Scientist: The target is a bacterial pseudouridine 5-phosphate glycosidase, possibly just one domain: MNFSQEVTTAKQQGKPIVALESTIISHGMPYPQNVKMAKTVEDIIRKEGAIPATIAIIDGKIKIGLEEDELELLASSSEVIKVSRRDLAETIATNRIGANHCSFNNDFVLN

The starting binder is a nanobody, numbered sequentially rather than by an antibody scheme: DVQLQASGGGSVQAGGSLRLSCVASQNLSSLNGIGWYRQVPGSQRERVALIIKGHIKYAGSVEGRFTISRDNAKNSIYLQMNNLKPEDSAVYYCRAMYRSLYWGQGTQVTVSS

Structure prediction before any mutation:
Amino acid sequence: MNFSQEVTTAKQQGKPIVALESTIISHGMPYPQNVKMAKTVEDIIRKEGAIPATIAIIDGKIKIGLEEDELELLASSSEVIKVSRRDLAETIATNRIGANHCSFNNDFVLN
Amino acid sequence: DVQLQASGGGSVQAGGSLRLSCVASQNLSSLNGIGWYRQVPGSQRERVALIIKGHIKYAGSVEGRFTISRDNAKNSIYLQMNNLKPEDSAVYYCRAMYRSLYWGQGTQVTVSS
Repeated sequence: MNFSQEVTTAKQQGKPIVALESTIISHGMPYPQNVKMAKTVEDIIRKEGAIPATIAIIDGKIKIGLEEDELELLASSSEVIKVSRRDLAETIATNRIGANHCSFNNDFVLN
Repeated sequence: DVQLQASGGGSVQAGGSLRLSCVASQNLSSLNGIGWYRQVPGSQRERVALIIKGHIKYAGSVEGRFTISRDNAKNSIYLQMNNLKPEDSAVYYCRAMYRSLYWGQGTQVTVSS
């Protein structure tokens, strides 16, 4: 697993972290509206005193919180696959980009 | 994998110009995005200029002075940097967006006052 710098700092400081699913970004909206929406949601979460952690699989790693360019990659790519727990190992082994459903977000963030 | 080779860095006096080049190992049209980043020691890398899905974005600090362009036949992008300032001194990186995020090796730009 790989934590963004913002999430790493939040864990060290004991700040609340909000896990976010990524399928709406990759499959729910066209570019660039999807990235604009994602940044807006992240800003709202920060204004409420929490730290957003959008979750995706990139580079064969589970990413907990996305840096800006990782978010742009997820938003602009036509090759993002939807990932369930069943597909996780295959997605990692094949170095595909994966967007997660919210049902398994909590398994990664709370650890 | 996407391989990227950046060149064109060097030393220049303030007010001068440089052109950076970056050659990609595959057709630019197959990439989701490509562009330029820079890093001053002790700071995070910052976006300078980026082309994503036909949209061009510049950092506010360079808009009007820097121009990103591309030559699809040569699989190359360029960064024309005019009216350079000492604060533009940094290591400049080319980055591509494809199945992952790929960095080129950095090229040093040094602007003396």

Where does it sit?

Colleague: Mainly on the target's acidic helical stretch from E68 to S76, with loop residues Y31, D59, S77 and E79 alongside. All structures and binding changes here are computed, not measured.

Scientist: The starting design is our baseline. Its CDR3 residue L101 rests against target D69, E70 and L73. Does L101V leave binding intact?

Colleague: No, predicted binding is badly impaired. The mutant has no reliable pose, perhaps because valine is too short to reach target L73.

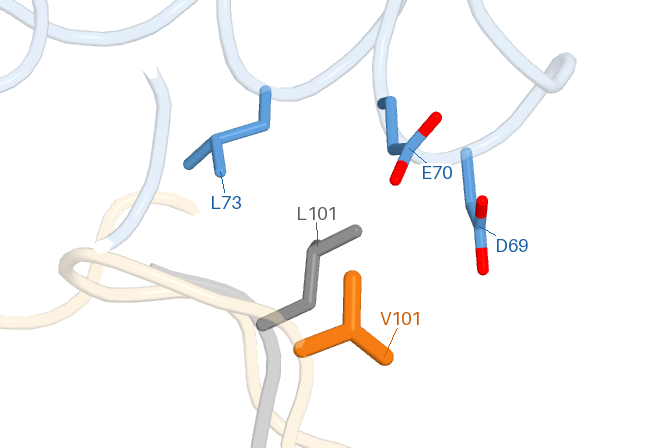
L101V near target D69, E70 and L73, with the old side chain gray, the new one orange and target residues blue. Only one of the repeated predictions is pictured each time, with dashes for its possible hydrogen bonds; the discussion ignores those that don't recur across predictions.

Scientist: Binder K53, in CDR2, touches target Y31 and S76. True or false: K53N would favor binding.

Colleague: False; predicted binding barely moves, so lysine stays. Asparagine keeps both contacts and hydrogen-bonds to the S76 backbone, while binder S100 loses its hydrogen bond to target D59. These may cancel.

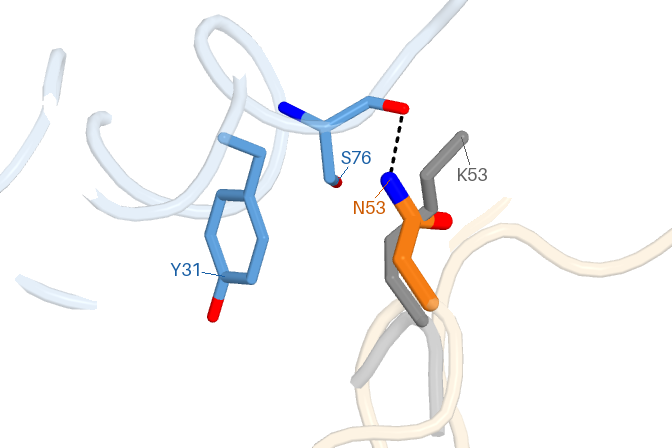
K53N beside target Y31 and S76.

Scientist: In CDR1, binder N32 lies against target S76 and S77. Any binding penalty from N32P?

Colleague: None; it's a predicted bonus, and joins the baseline. Proline keeps those contacts. Binder M97 now reaches target L73, and binder Y98 touches target E79 and hydrogen-bonds through its backbone to S77. A stiffer CDR1 may help seat CDR3.

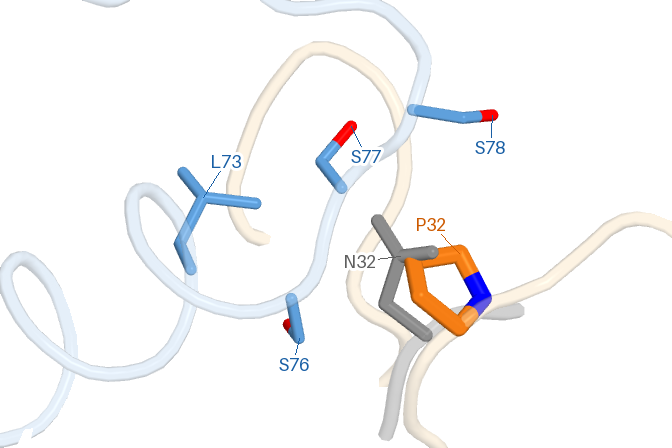
N32P with target L73, S76, S77 and S78.

Scientist: Binder I52, in CDR2, sits against target Y31 and E72. What is the expected affinity change for I52D?

Colleague: A large decrease. The nanobody adopts a different pose, with aspartate only grazing target S77 and S78. Repulsion from E72 and lost nonpolar contact are plausible causes.

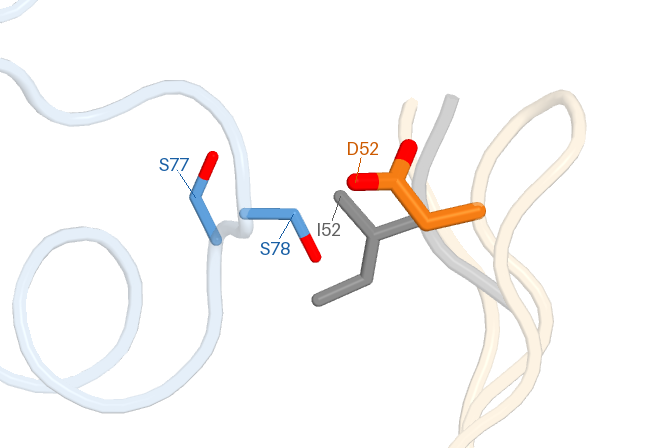
I52D near target S77 and S78, with the old binder overlaid on the mutant's pose.

Scientist: Does I52K, at that same spot, compromise binding?

Colleague: Yes, severely in the model, and no convincing pose emerges. Lysine could in principle pair with target E72, but burying either charge here seems costly.

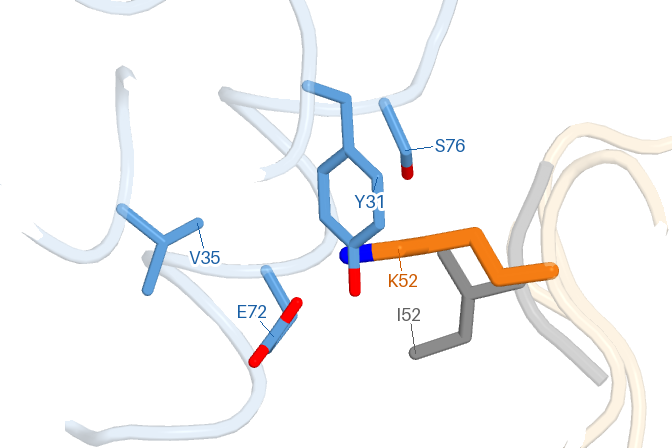
I52K overlaid on the baseline pose, with target Y31, V35, E72 and S76.

Scientist: Binder R99, in CDR3, forms a salt bridge with target E79 but lies near the positive target R96. Does R99L leave binding intact?

Colleague: No, predicted binding falls sharply, without a dependable pose. Leucine probably makes a poor neighbor for these charged groups.

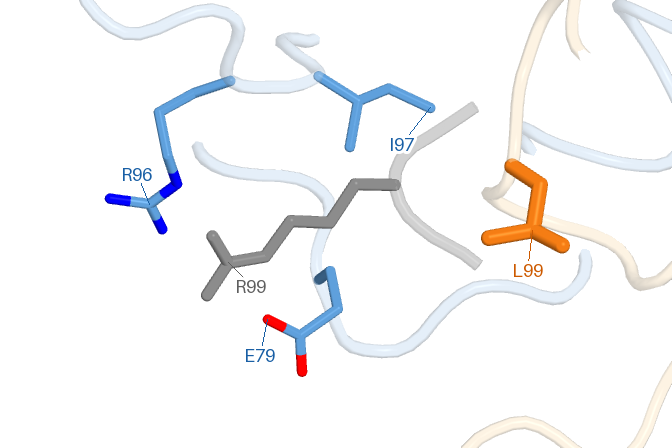
R99L overlaid on the baseline pose, with target E79, R96 and I97.

Scientist: Binder M97, also in CDR3, contacts target E72 and L73. True or false: M97F would favor binding.

Colleague: True, by prediction, so the baseline becomes N32P+M97F. Phenylalanine keeps both contacts and adds target D69, while binder I52 gains target S76, though binder Y98 loses target E79. The broad ring likely covers the helix better.

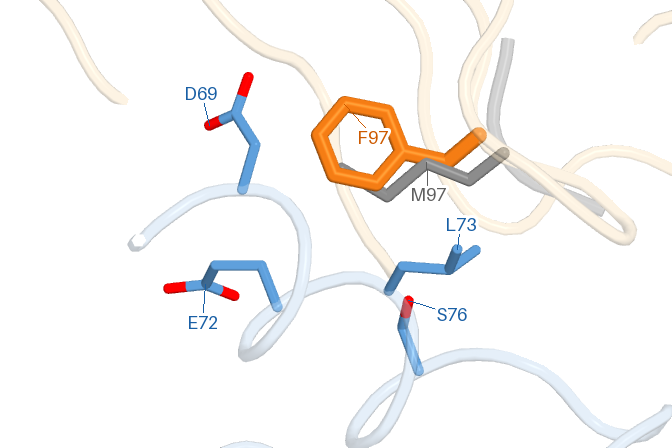
M97F against target D69, E72, L73 and S76.

Scientist: Binder I52 now touches target Y31, E72 and S76. Any penalty from I52H?

Colleague: Yes, a heavy predicted penalty. Yet histidine touches and hydrogen-bonds to all three, so the contacts don't explain it. Stripping water from a polar ring may cost more than those bonds repay.

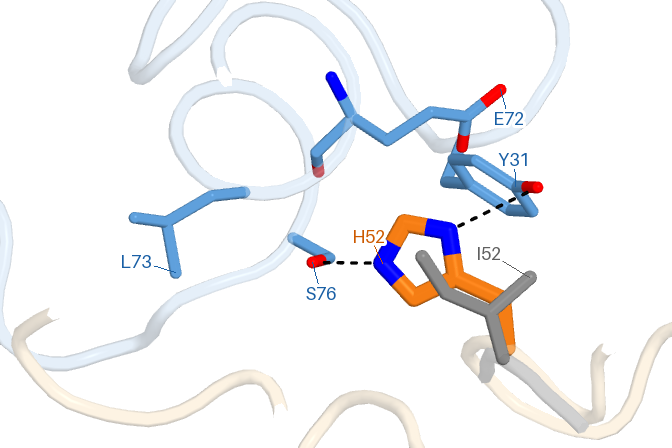
I52H among target Y31, E72, L73 and S76.

Scientist: Binder S30, in CDR1, has no lasting contact with the target. What is the expected affinity change for S30D?

Colleague: None to speak of, and serine stays. Aspartate makes no steady contact either, so its charge is probably too distant to matter.

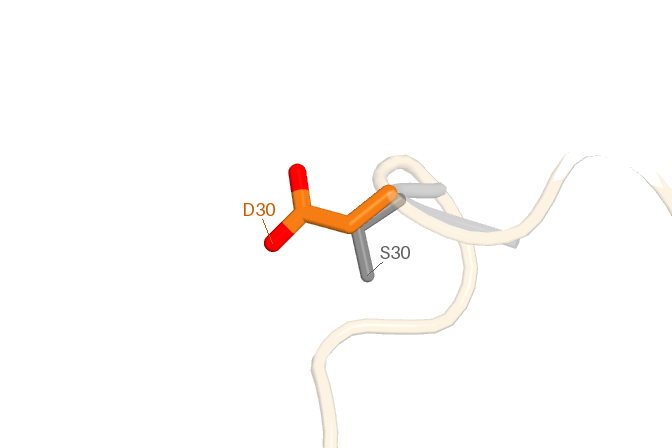
S30D, with no target residue close enough to draw.

Scientist: Back to binder R99, salt-bridged to target E79. Does R99N compromise binding?

Colleague: No, it's a predicted improvement, making the baseline N32P+M97F+R99N. Asparagine touches E79 without the salt bridge, binder Y98 regains E79, and binder S100 hydrogen-bonds to target D59 again. Given leucine's result, polarity may matter more than charge here.

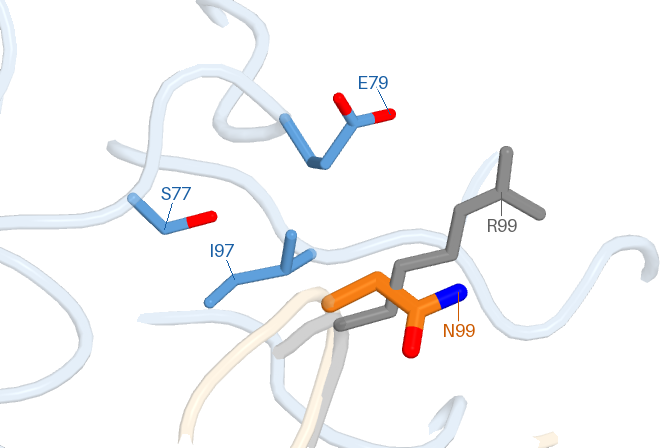
R99N with target S77, E79 and I97.

Scientist: Does I52V leave binding intact, given the isoleucine's contacts with target Y31, E72 and S76?

Colleague: Yes, essentially untouched in the model; isoleucine stays. Valine touches only Y31, which suggests that being nonpolar counts for more than reaching the other two.

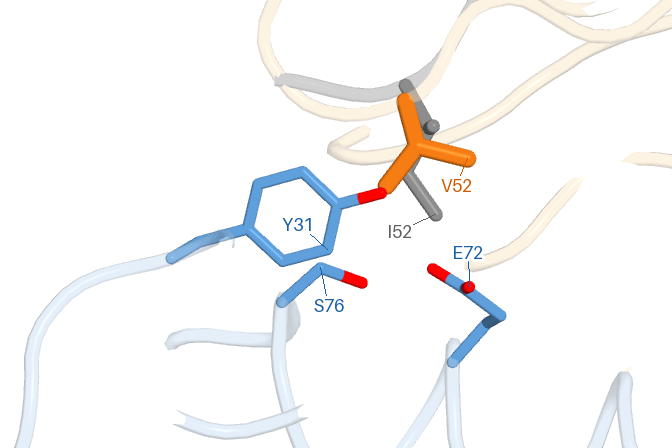
I52V near target Y31, E72 and S76.

Scientist: Binder F97 covers target D69, E72 and L73. True or false: F97L would favor binding.

Colleague: False; it is predicted to disfavor binding strongly, leaving no trustworthy pose. Hydrophobicity alone seems insufficient: branched leucine may lack both methionine's reach and phenylalanine's flat face.

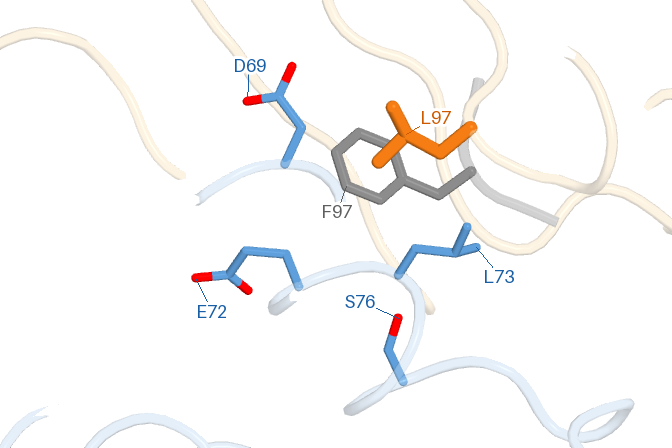
F97L with target D69, E72, L73 and S76.

Scientist: Binder Y98, in CDR3, leans on target E79 and has that backbone hydrogen bond to S77. Any penalty from Y98F?

Colleague: Yes, a large predicted one, with no settled pose. Only the hydroxyl goes, and it makes no identified bond to the target, so the contacts don't account for this. A polar tip may suit the surroundings of E79.

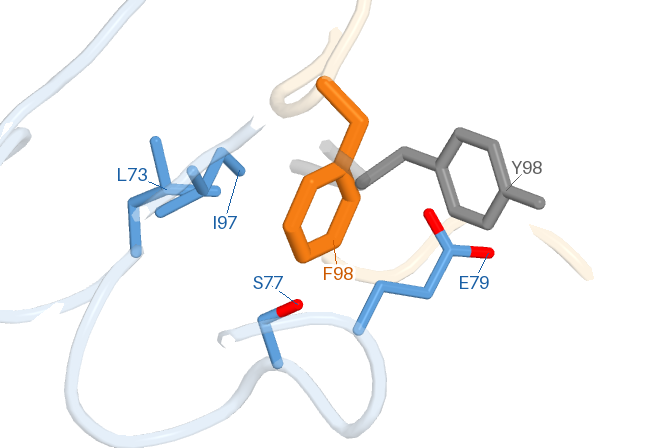
Y98F with target L73, S77, E79 and I97.

Scientist: Binder L101 still contacts target D69, E70 and L73. What is the expected affinity change for L101W?

Colleague: A steep decrease, and the model finds no reliable arrangement. Tryptophan may be too bulky for the space.

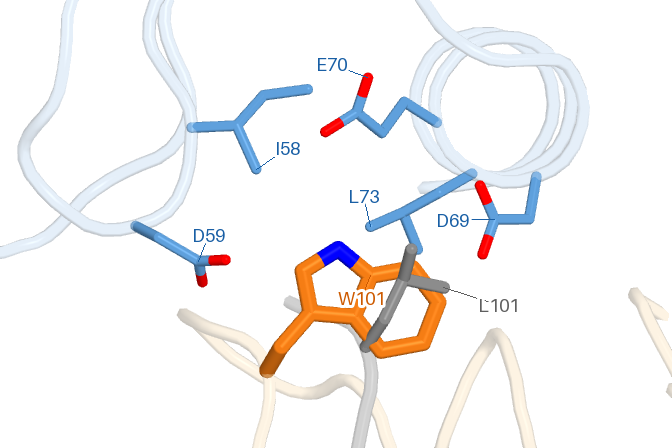
L101W among target I58, D59, D69, E70 and L73.

Scientist: Does Y98L compromise binding, replacing the tyrosine beside target S77 and E79?

Colleague: Yes, greatly, according to the prediction. Leucine still touches E79, but the backbone hydrogen bond to S77 disappears. A wholly nonpolar side chain may shift the loop.

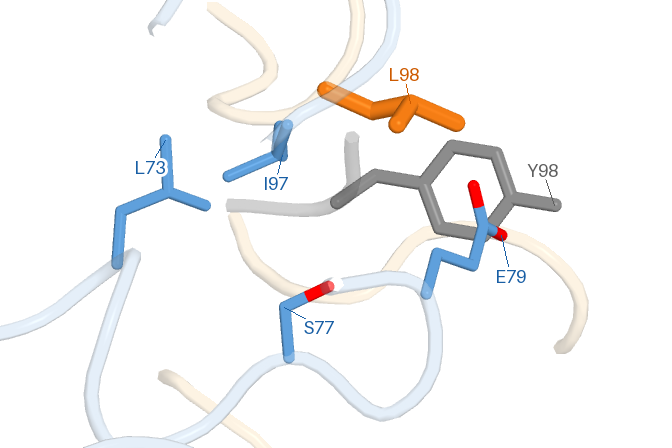
Y98L with target L73, S77, E79 and I97.

Scientist: Does L101F, against target D69, E70 and L73, leave binding intact?

Colleague: Yes, predicted binding is about the same, and leucine stays. Phenylalanine keeps all three contacts, although binder R47 loses its salt bridge to target E68. It apparently fits a size window that valine and tryptophan miss.

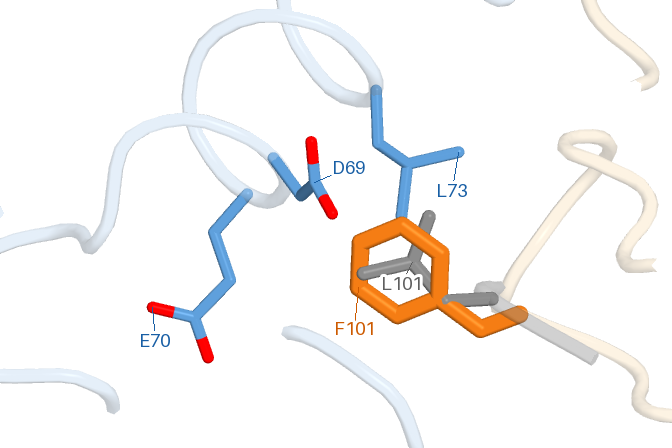
L101F against target D69, E70 and L73.

Scientist: Take binder Y98 again, with its contacts to target S77 and E79. True or false: Y98R would favor binding.

Colleague: False; computed binding is effectively unchanged, so tyrosine stays. Arginine keeps both contacts and adds a salt bridge to E79, while binder N99 loses touch with that glutamate. This fits a preference for a long side chain with a polar end.

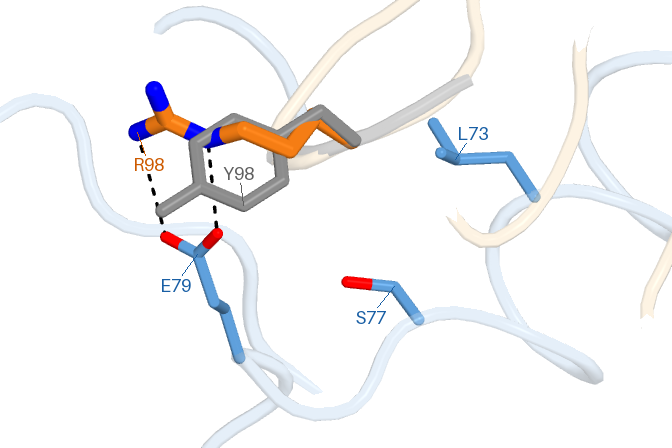
Y98R with target L73, S77 and E79.

Scientist: Which design comes out best overall?

Colleague: N32P+M97F+R99N, predicted to bind far better than the start, with a confidently modelled interface: DVQLQASGGGSVQAGGSLRLSCVASQNLSSLPGIGWYRQVPGSQRERVALIIKGHIKYAGSVEGRFTISRDNAKNSIYLQMNNLKPEDSAVYYCRAFYNSLYWGQGTQVTVSS

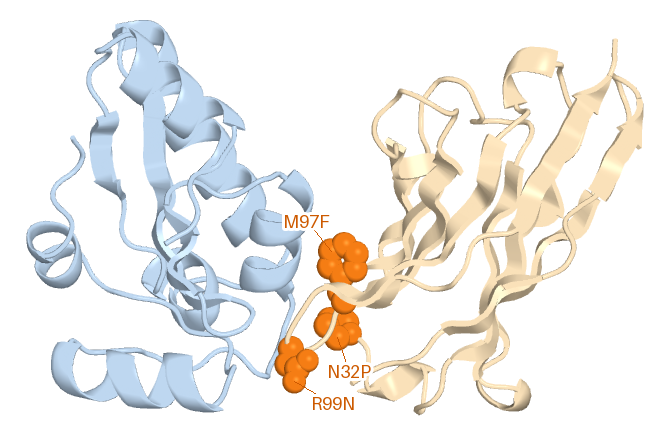
The final complex, target pale blue and binder pale orange, with side chains that differ from the start as orange spheres.

Scientist: So what does this target want from a binder?

Colleague: The predictions favor nonpolar side chains of the right shape along the target helix, with polar groups around them. On the binder, that means phenylalanine at 97 and leucine or phenylalanine at 101, both over target D69 and L73, plus isoleucine or valine at 52 against target Y31. Proline is favored at binder 32. Near target E79, binder 98 suits tyrosine or arginine, and 99 does best with asparagine.

Binder Y37, R47 and R95 engage target D69, and binder K57 pairs with target E72, though no mutant tests their importance. Binder 30 and 53 tolerate the mutations tried.

The predictions argue against charged or polar residues at binder 52, leucine at 97, purely nonpolar side chains at 98 or 99, and anything as small as valine or as large as tryptophan at 101. Extra hydrogen bonds or salt bridges alone don't guarantee a predicted gain.